# Reading a nanobody interface on a HigA antitoxin

The target is a HigA-family addiction module antidote protein from Desulfobulbales, possibly just one domain of it. The site is a mostly helical surface where acidic side chains lie beside nonpolar ones. The binder is a 116-residue nanobody.

Target sequence: MGAMHNPPHPGEIIKEDVLEAEGISVTEASRQLGVSRVTLSRLLNGKSGISVDMALRLSQWLGTTPELWLRMQDSCDLWQAGKTKRPKVKPLQSRETTSSPS

Starting nanobody: EVQLVESGGGLVQAGGSLRLFCAASGFTSSKGLRAWLRQAPGKRREWVALISSRRSAYYADSVKDRFTISRDNAKNTVSLQMNSLKPEDTAIYFCARVRASRGELWGQGTQVTVSS

Backbone model:
């Protein structure tokens, strides 16, 4: 069992555990990260996810690895996607036939 | 003013377990990302585990399913339960508080040595 139950959006983590914890405004954080305030605000409010570019910026800013930020995003995405139905997919099977379609 | 002190390291046989502790003082808030890192001889310091103030936990692939990070916000402690230890886990382990400007607040570290 490795799936996290109801993981927070990475933006919530950054808002609470970085910005609020350090008393840093969105404006100042966006300046330090080198992104527009709109870009950062969308992330903090869960309107966008962490891109690879943002993960790289966060890793430099906070002394982490970018993979940890992307993992946070994946955990959130997998949980949210689990709420949506999708067509059933059968496991990949190989068949030995002389004229199988490709 | 913030001080971090790691403990619980030692020598253990491969397959064994250890629990590391990080005591912190001087904190004014229970918020903030807390982490364990390690540095093996001749290697760069690497992230091992990270835990948010709401206790969501994240792990490096090399330790996932073997290590468990936890935190007690009331006591300002963070711990790392390390199971199924391998010689590759031999390193000095540091606990850290991730900060917006640097993320460099570290303790002195505790040595973990895993013999084969």

Numbering runs sequentially along each chain, without an antibody scheme. All structures and binding outcomes here are computed, not measured. Each step edits the incumbent, the best design so far, and is compared with it.

## 1. Ser29 to Asn

The Ser29 to Asn variant is predicted to bind about as well as the incumbent. This CDR1 serine has no lasting hold on the target, and the longer asparagine only grazes target Ala21, while framework Trp47 loses target Thr65. Ser29 stays.

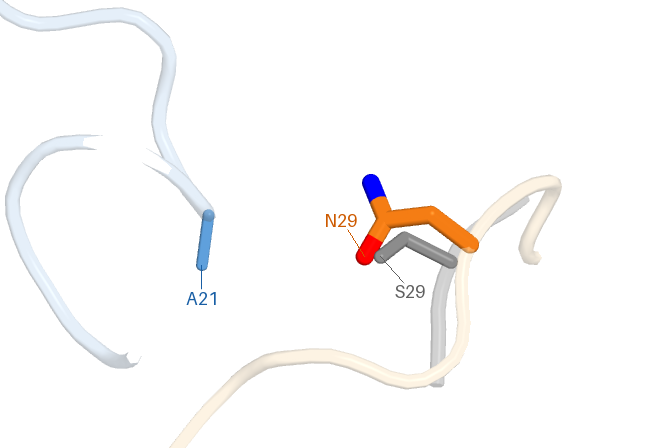
Ser29 to Asn near Ala21, with the old side chain gray, the new one orange and the target's residues blue. Each close-up shows one of several predicted models, with close polar atoms joined by dashes; only those that persist from model to model count as bonds in the text.

## 2. Ser52 to Phe, Ser101 to Ala

Set against the incumbent, this variant is a much weaker predicted binder. In CDR2, Ser52 only brushes target Ile13 and Asp17, whereas phenylalanine rests against Ile13 and Met72. In CDR3, previously unengaged position 101 gains a backbone hydrogen bond to target Trp61. However, binder Leu33, Ser56 and Tyr58 each lose a partner. The ring may crowd its neighbors, though neither edit is isolated. Both are discarded.

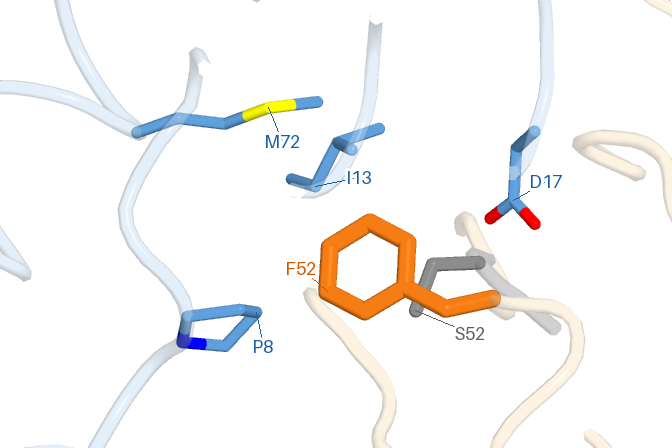
Ser52 to Phe, with target Pro8, Ile13, Asp17 and Met72.

## 3. Ser53 to Pro

This variant is dropped, with far worse predicted binding. Ser53 in CDR2 hydrogen-bonds to target Asp17 through both backbone and side chain. Proline has neither an amide hydrogen nor a hydroxyl to offer the carboxylate, which plausibly explains why the variant cannot be placed reliably on the target.

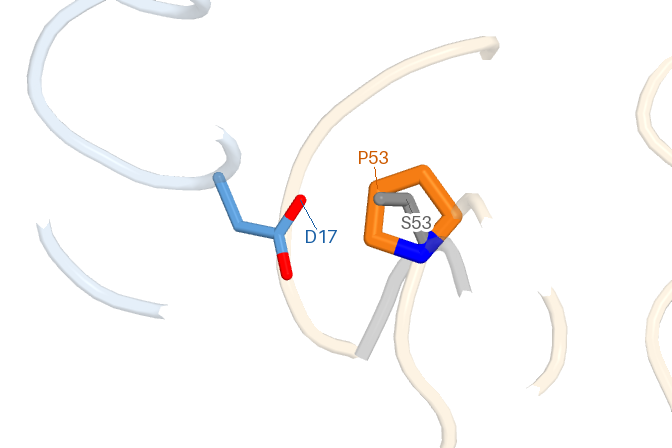
Ser53 to Pro, with target Asp17.

## 4. Leu33 to Tyr, Arg102 to Phe

Together these edits hurt predicted binding badly. Leu33 in CDR1 lies against target Asp17. Tyrosine also reaches Pro8, Ile13 and Glu16 and makes a backbone hydrogen bond to Asp17, but the nanobody now sits differently. Position 102 in CDR3 has no consistent partner either way. The ring at 33 may be too large for the original fit, although blame cannot be divided. Neither edit is kept.

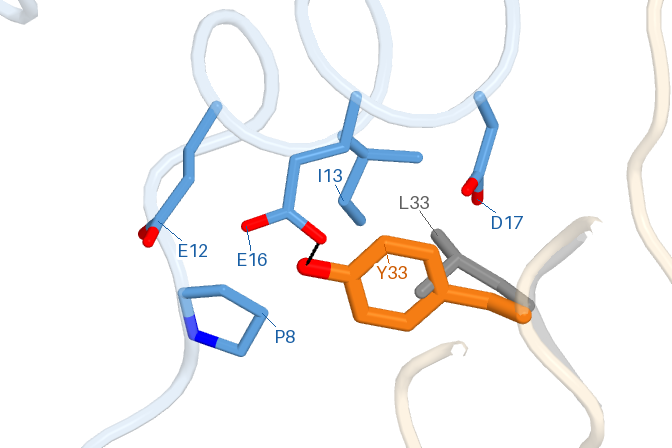
Leu33 to Tyr, with the old binder laid onto the new pose, beside target Pro8, Glu12, Ile13, Glu16 and Asp17.

## 5. Gly32 to Ala, Tyr58 to Asp

Against this pair, the incumbent holds a large predicted advantage and stays. Gly32 in CDR1 makes a backbone hydrogen bond to target Asp17, which alanine loses. In CDR2, Asp58 trades tyrosine's contacts with target Met4, Ile13 and Met72 for contact with Leu68, a hydrogen bond to Thr65 and a salt bridge with Arg71. Binder Tyr59 and Asp61 let go of Arg71, and Lys31 leaves target Ala21. Either edit could be responsible.

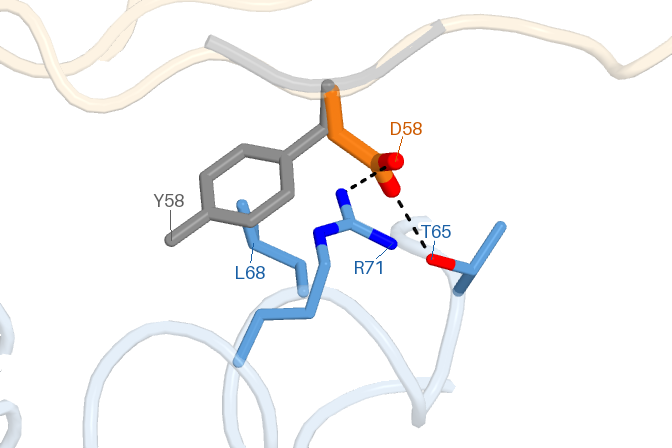
Tyr58 to Asp, with the old binder laid onto the new pose, beside target Thr65, Leu68 and Arg71.

## 6. Ala57 to Leu

On this prediction, Ala57 to Leu would weaken binding. Both side chains at this CDR2 position merely skim target Met4, and binder Leu50 gains contact with target Met72. The contacts do not explain the loss. Ala57 stays.

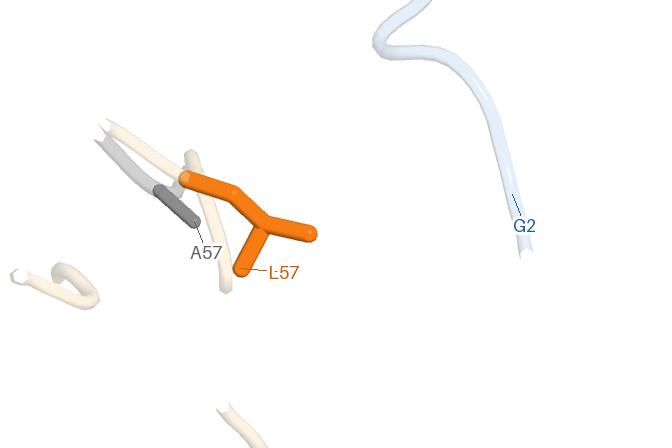
Ala57 to Leu, with target Gly2.

## 7. Gly32 to Arg, Ala57 to Trp

This variant is expected to bind worse. Arg32 forms a salt bridge with target Glu22 and a hydrogen bond to the Ala21 backbone, but gives up glycine's bond to Asp17. Binder Lys31, Leu33 and Tyr59 also lose contacts, and Trp57 still only skims target Met4. Both replacements of Gly32 lose the Asp17 bond, suggesting that glycine suits this spot, though each comes with another edit. The incumbent stands.

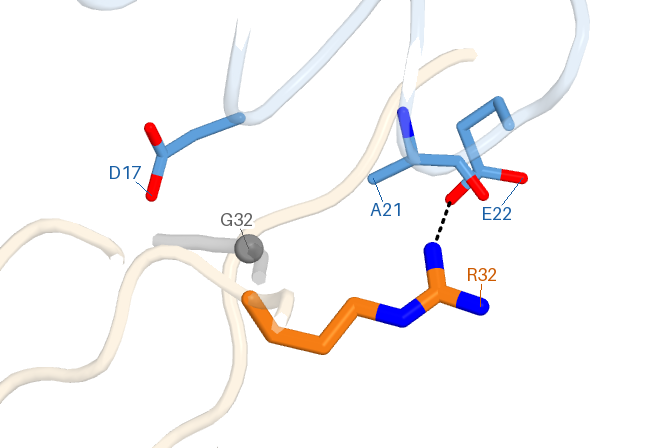
Gly32 to Arg, with target Asp17, Ala21 and Glu22.

## 8. Ser56 to Tyr, Val98 to Ile

Set against the incumbent, this variant is a stronger predicted binder. Tyr56 in CDR2 keeps serine's partners, target Met4 and Pro8, but offers these nonpolar residues a broad ring. Ile98 in CDR3 keeps target Leu62 and extends to Thr64. Fuller coverage of surfaces already in reach may explain the gain, though neither edit is tested alone. Both enter the new incumbent.

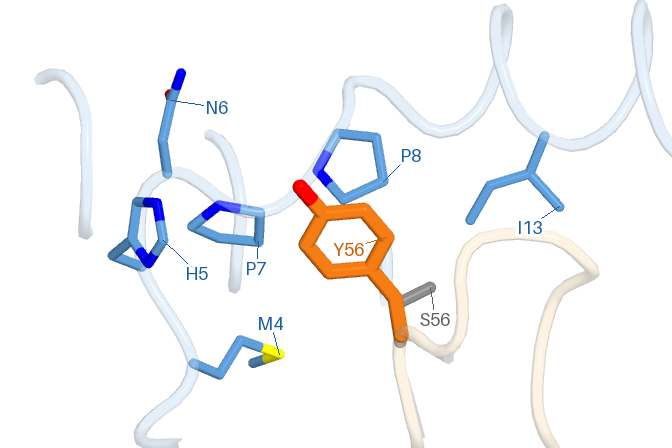
Ser56 to Tyr, with target Met4, His5, Asn6, Pro7, Pro8 and Ile13.

## 9. Arg55 to Gly

This variant brings no predicted gain or loss. Neither residue at this CDR2 position engages the target consistently, which probably explains why a whole side chain can go. Neighboring Arg54 adds close contact with target Glu16, but the edit is not adopted.

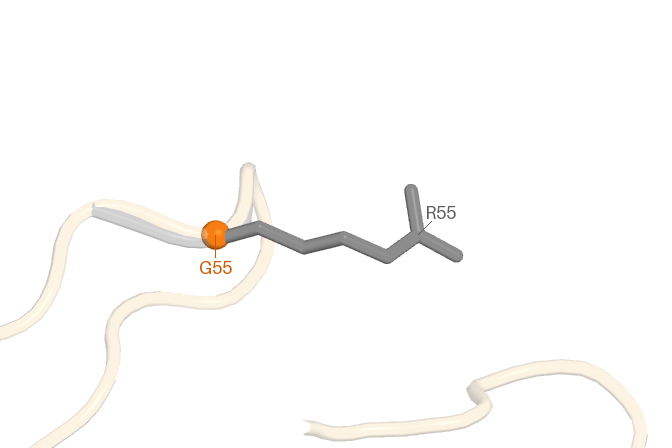
Arg55 to Gly, with no target residue close enough to be drawn.

## 10. Lys31 to Ile, Arg54 to Lys

These edits neither help nor hurt predicted binding. In CDR1, Ile31 keeps target Ala21 but loses the salt bridge that Lys31 makes with Glu20 in the incumbent. In CDR2, Lys54 preserves arginine's bridges to target Glu12 and Glu16, so either positive side chain seems to serve. Binder Gly32 loses its bond to target Asp17, while Arg99 meets target Glu22. The incumbent is unchanged.

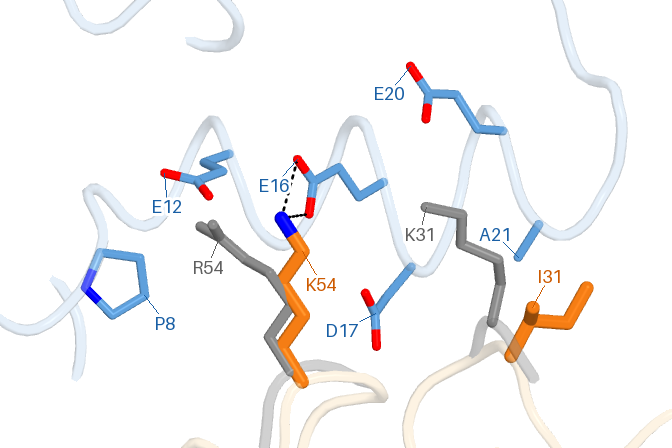
Arg54 to Lys and Lys31 to Ile, with target Pro8, Glu12, Glu16, Asp17, Glu20 and Ala21.

## 11. Glu104 to Asn

Here the predicted advantage goes to the variant, which becomes the incumbent. Glu104 in CDR3 has no regular partner, asparagine only lightly touches target Leu62 and Gly63, and binder Ile98 loses target Thr64. These contacts explain little. Removing a negative charge near an acidic site may help.

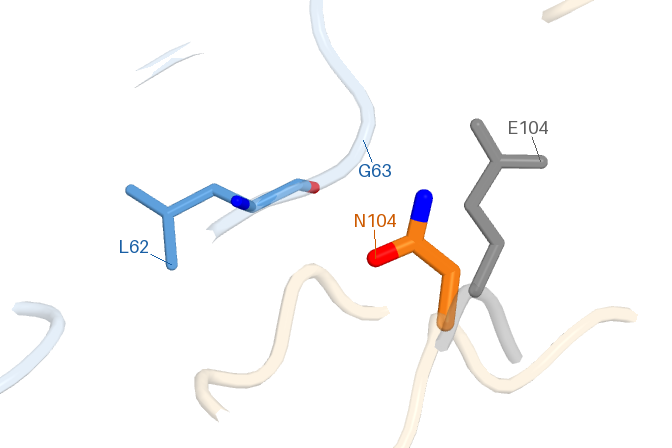
Glu104 to Asn, with target Leu62 and Gly63.

## 12. Tyr58 to Asp

On this prediction, Tyr58 to Asp alone would make binding no different. Aspartate exchanges target Ile13 and Met72 for Leu68 and a salt bridge with Arg71, which framework Asp61 gives up. Binder Leu33 shifts from target Ile13 to Trp69, and Ser52 settles against Ile13. The trade appears even, and Tyr58 stays. This casts suspicion on Ala32 in step 5, although the background differs.

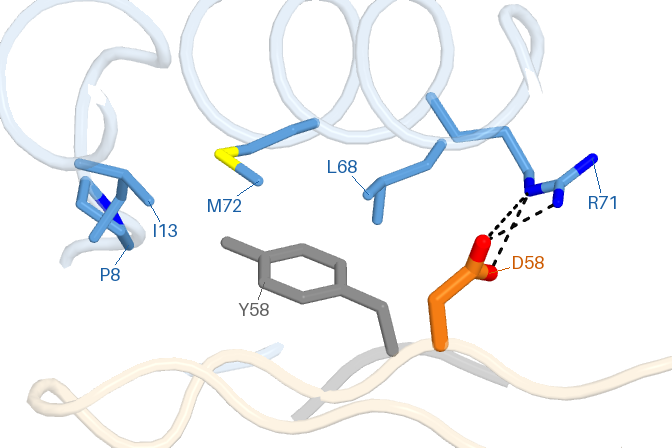
Tyr58 to Asp, with target Pro8, Ile13, Leu68, Arg71 and Met72.

## 13. Leu33 to Val, Tyr58 to Phe

This variant is predicted to bind worse. The shorter Val33 keeps target Asp17 but no longer reaches Ile13. Phe58 retains tyrosine's partners and adds target Met4 and Leu68. Lost reach at 33 may outweigh that extra contact, but the missing hydroxyl at 58 could also matter. Neither edit is kept.

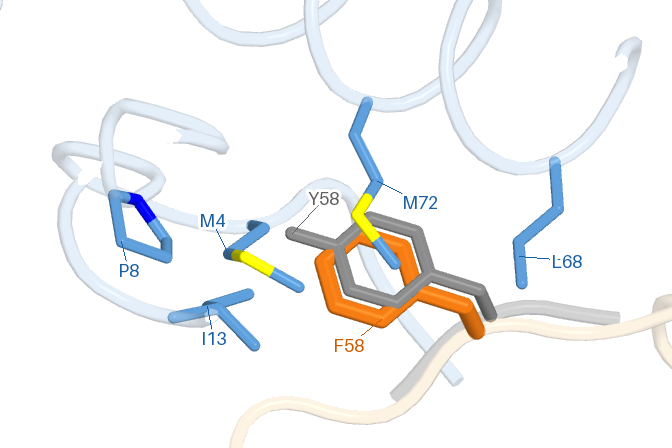
Tyr58 to Phe, with target Met4, Pro8, Ile13, Leu68 and Met72.

## 14. Lys31 to Ile, Arg54 to Lys

Set against the incumbent, which now carries Asn104, this pair again gives an equivalent predicted binder. Ile31 gives up target Glu20, Lys54 holds Glu12 and Glu16, and binder Gly32 loses its bond to target Asp17. Those lost links therefore seem dispensable in this combination. Lys31 and Arg54 stay.

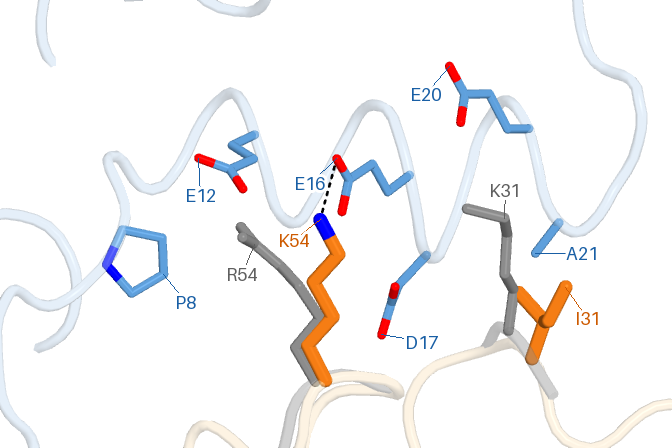
Arg54 to Lys and Lys31 to Ile, beside target Pro8, Glu12, Glu16, Asp17, Glu20 and Ala21.

## 15. Tyr58 to Asn, Asn104 to Ser

This variant is dropped, with worse predicted binding. Like aspartate, Asn58 leaves target Ile13 and Met72 for Leu68, but being neutral it cannot form a salt bridge with Arg71. Ser104 replaces asparagine's light touch with a hydrogen bond to the backbone of target Leu62. Losing the ring without gaining a charge is a plausible cause, though Ser104 may contribute.

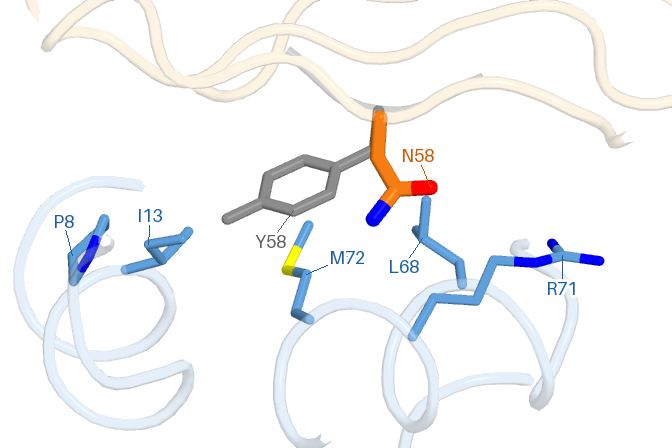
Tyr58 to Asn, with target Pro8, Ile13, Leu68, Arg71 and Met72.

## 16. Leu50 to Ile, Ser101 to Asp

These edits neither help nor hurt predicted binding. In CDR2, Ile50 swaps a glancing contact with target Met72 for a firmer one with Leu68. Previously unengaged position 101 gains a hydrogen bond to target Gln32, while binder Ala100 loses its backbone bond to target Glu22. The changes may cancel, and neither is adopted.

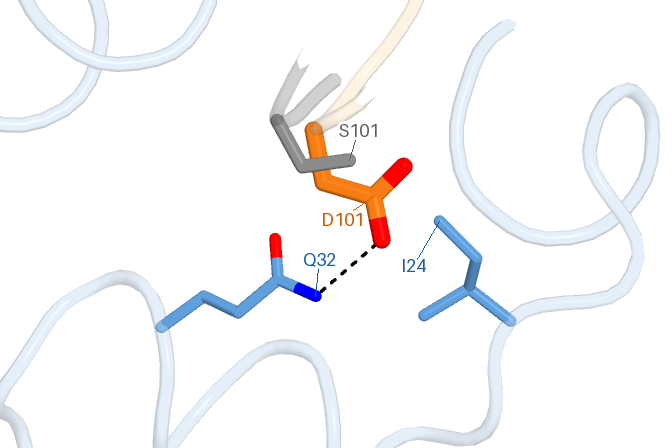
Ser101 to Asp, with target Ile24 and Gln32.

## 17. Ser52 to Thr, Tyr58 to Asp

The predicted advantage goes to the variant, and both edits are kept. Where serine only brushes target Ile13 and Asp17, threonine, with its extra methyl group, sits against Ile13. Asp58 again trades Ile13 and Met72 for Leu68 and takes over the Arg71 bridge from binder Asp61. Binder Arg54 also closes in on target Pro8 and Glu12. Because Asp58 alone ties with this same incumbent, Thr52 seems to make the difference, by itself or in partnership. It may fill space that tyrosine vacates.

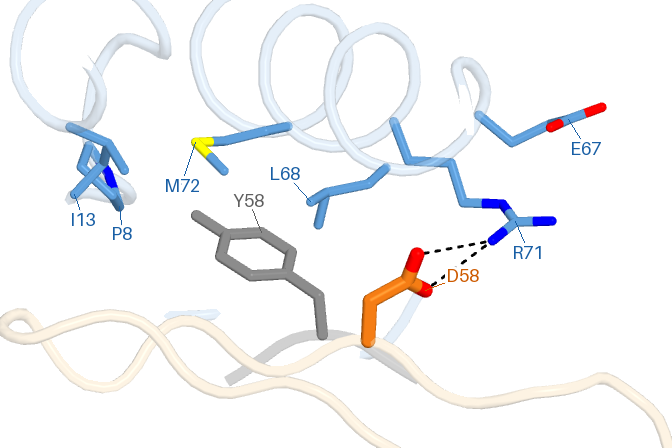
Tyr58 to Asp, with target Pro8, Ile13, Glu67, Leu68, Arg71 and Met72.

## What this target wants from a binder

The best design carries Thr52, Tyr56, Asp58, Ile98 and Asn104. It is predicted to bind far better than the start, with a confidently modelled interface.

Final nanobody: EVQLVESGGGLVQAGGSLRLFCAASGFTSSKGLRAWLRQAPGKRREWVALITSRRYADYADSVKDRFTISRDNAKNTVSLQMNSLKPEDTAIYFCARIRASRGNLWGQGTQVTVSS

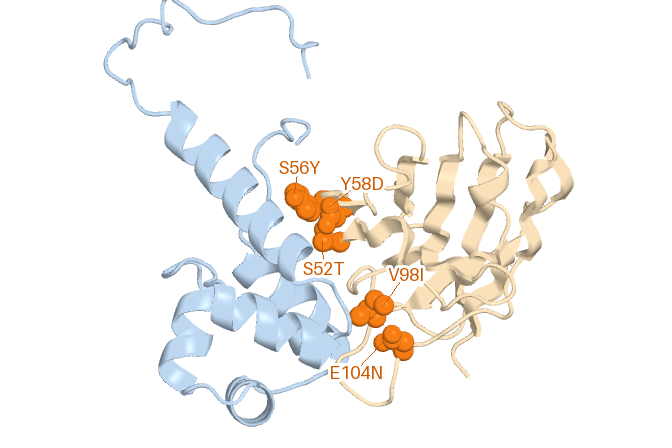
The whole final complex, with the target pale blue, the binder pale orange and side chains that differ from the start as orange spheres.

Along the target's acidic helix, the predictions favor hydrogen-bond donors and positive charge. Binder Ser53 and the Gly32 backbone meet Asp17, while arginine or lysine at 54 pairs with Glu12 and Glu16. Lys31 appears more replaceable.

On the nonpolar surface, they favor side chains sized to the space: binder Leu33 against target Trp69, Thr52 against Ile13, Tyr56 over Met4, Pro8 and Met72, and Ile98 against Leu62. Alongside Thr52, they favor aspartate at 58, facing target Arg71. In the final model, binder residues 99 to 101 gather around target Glu22, with Ala100 against Trp61, and at 104 asparagine is preferred to glutamate.

The predictions argue most clearly against proline at 53, and also against leucine at 57. With less certainty, because the edits come in pairs, they disfavor replacing Gly32, large rings at 33 or 52, valine at 33 and asparagine at 58. A new contact is best judged together with what its neighbors lose.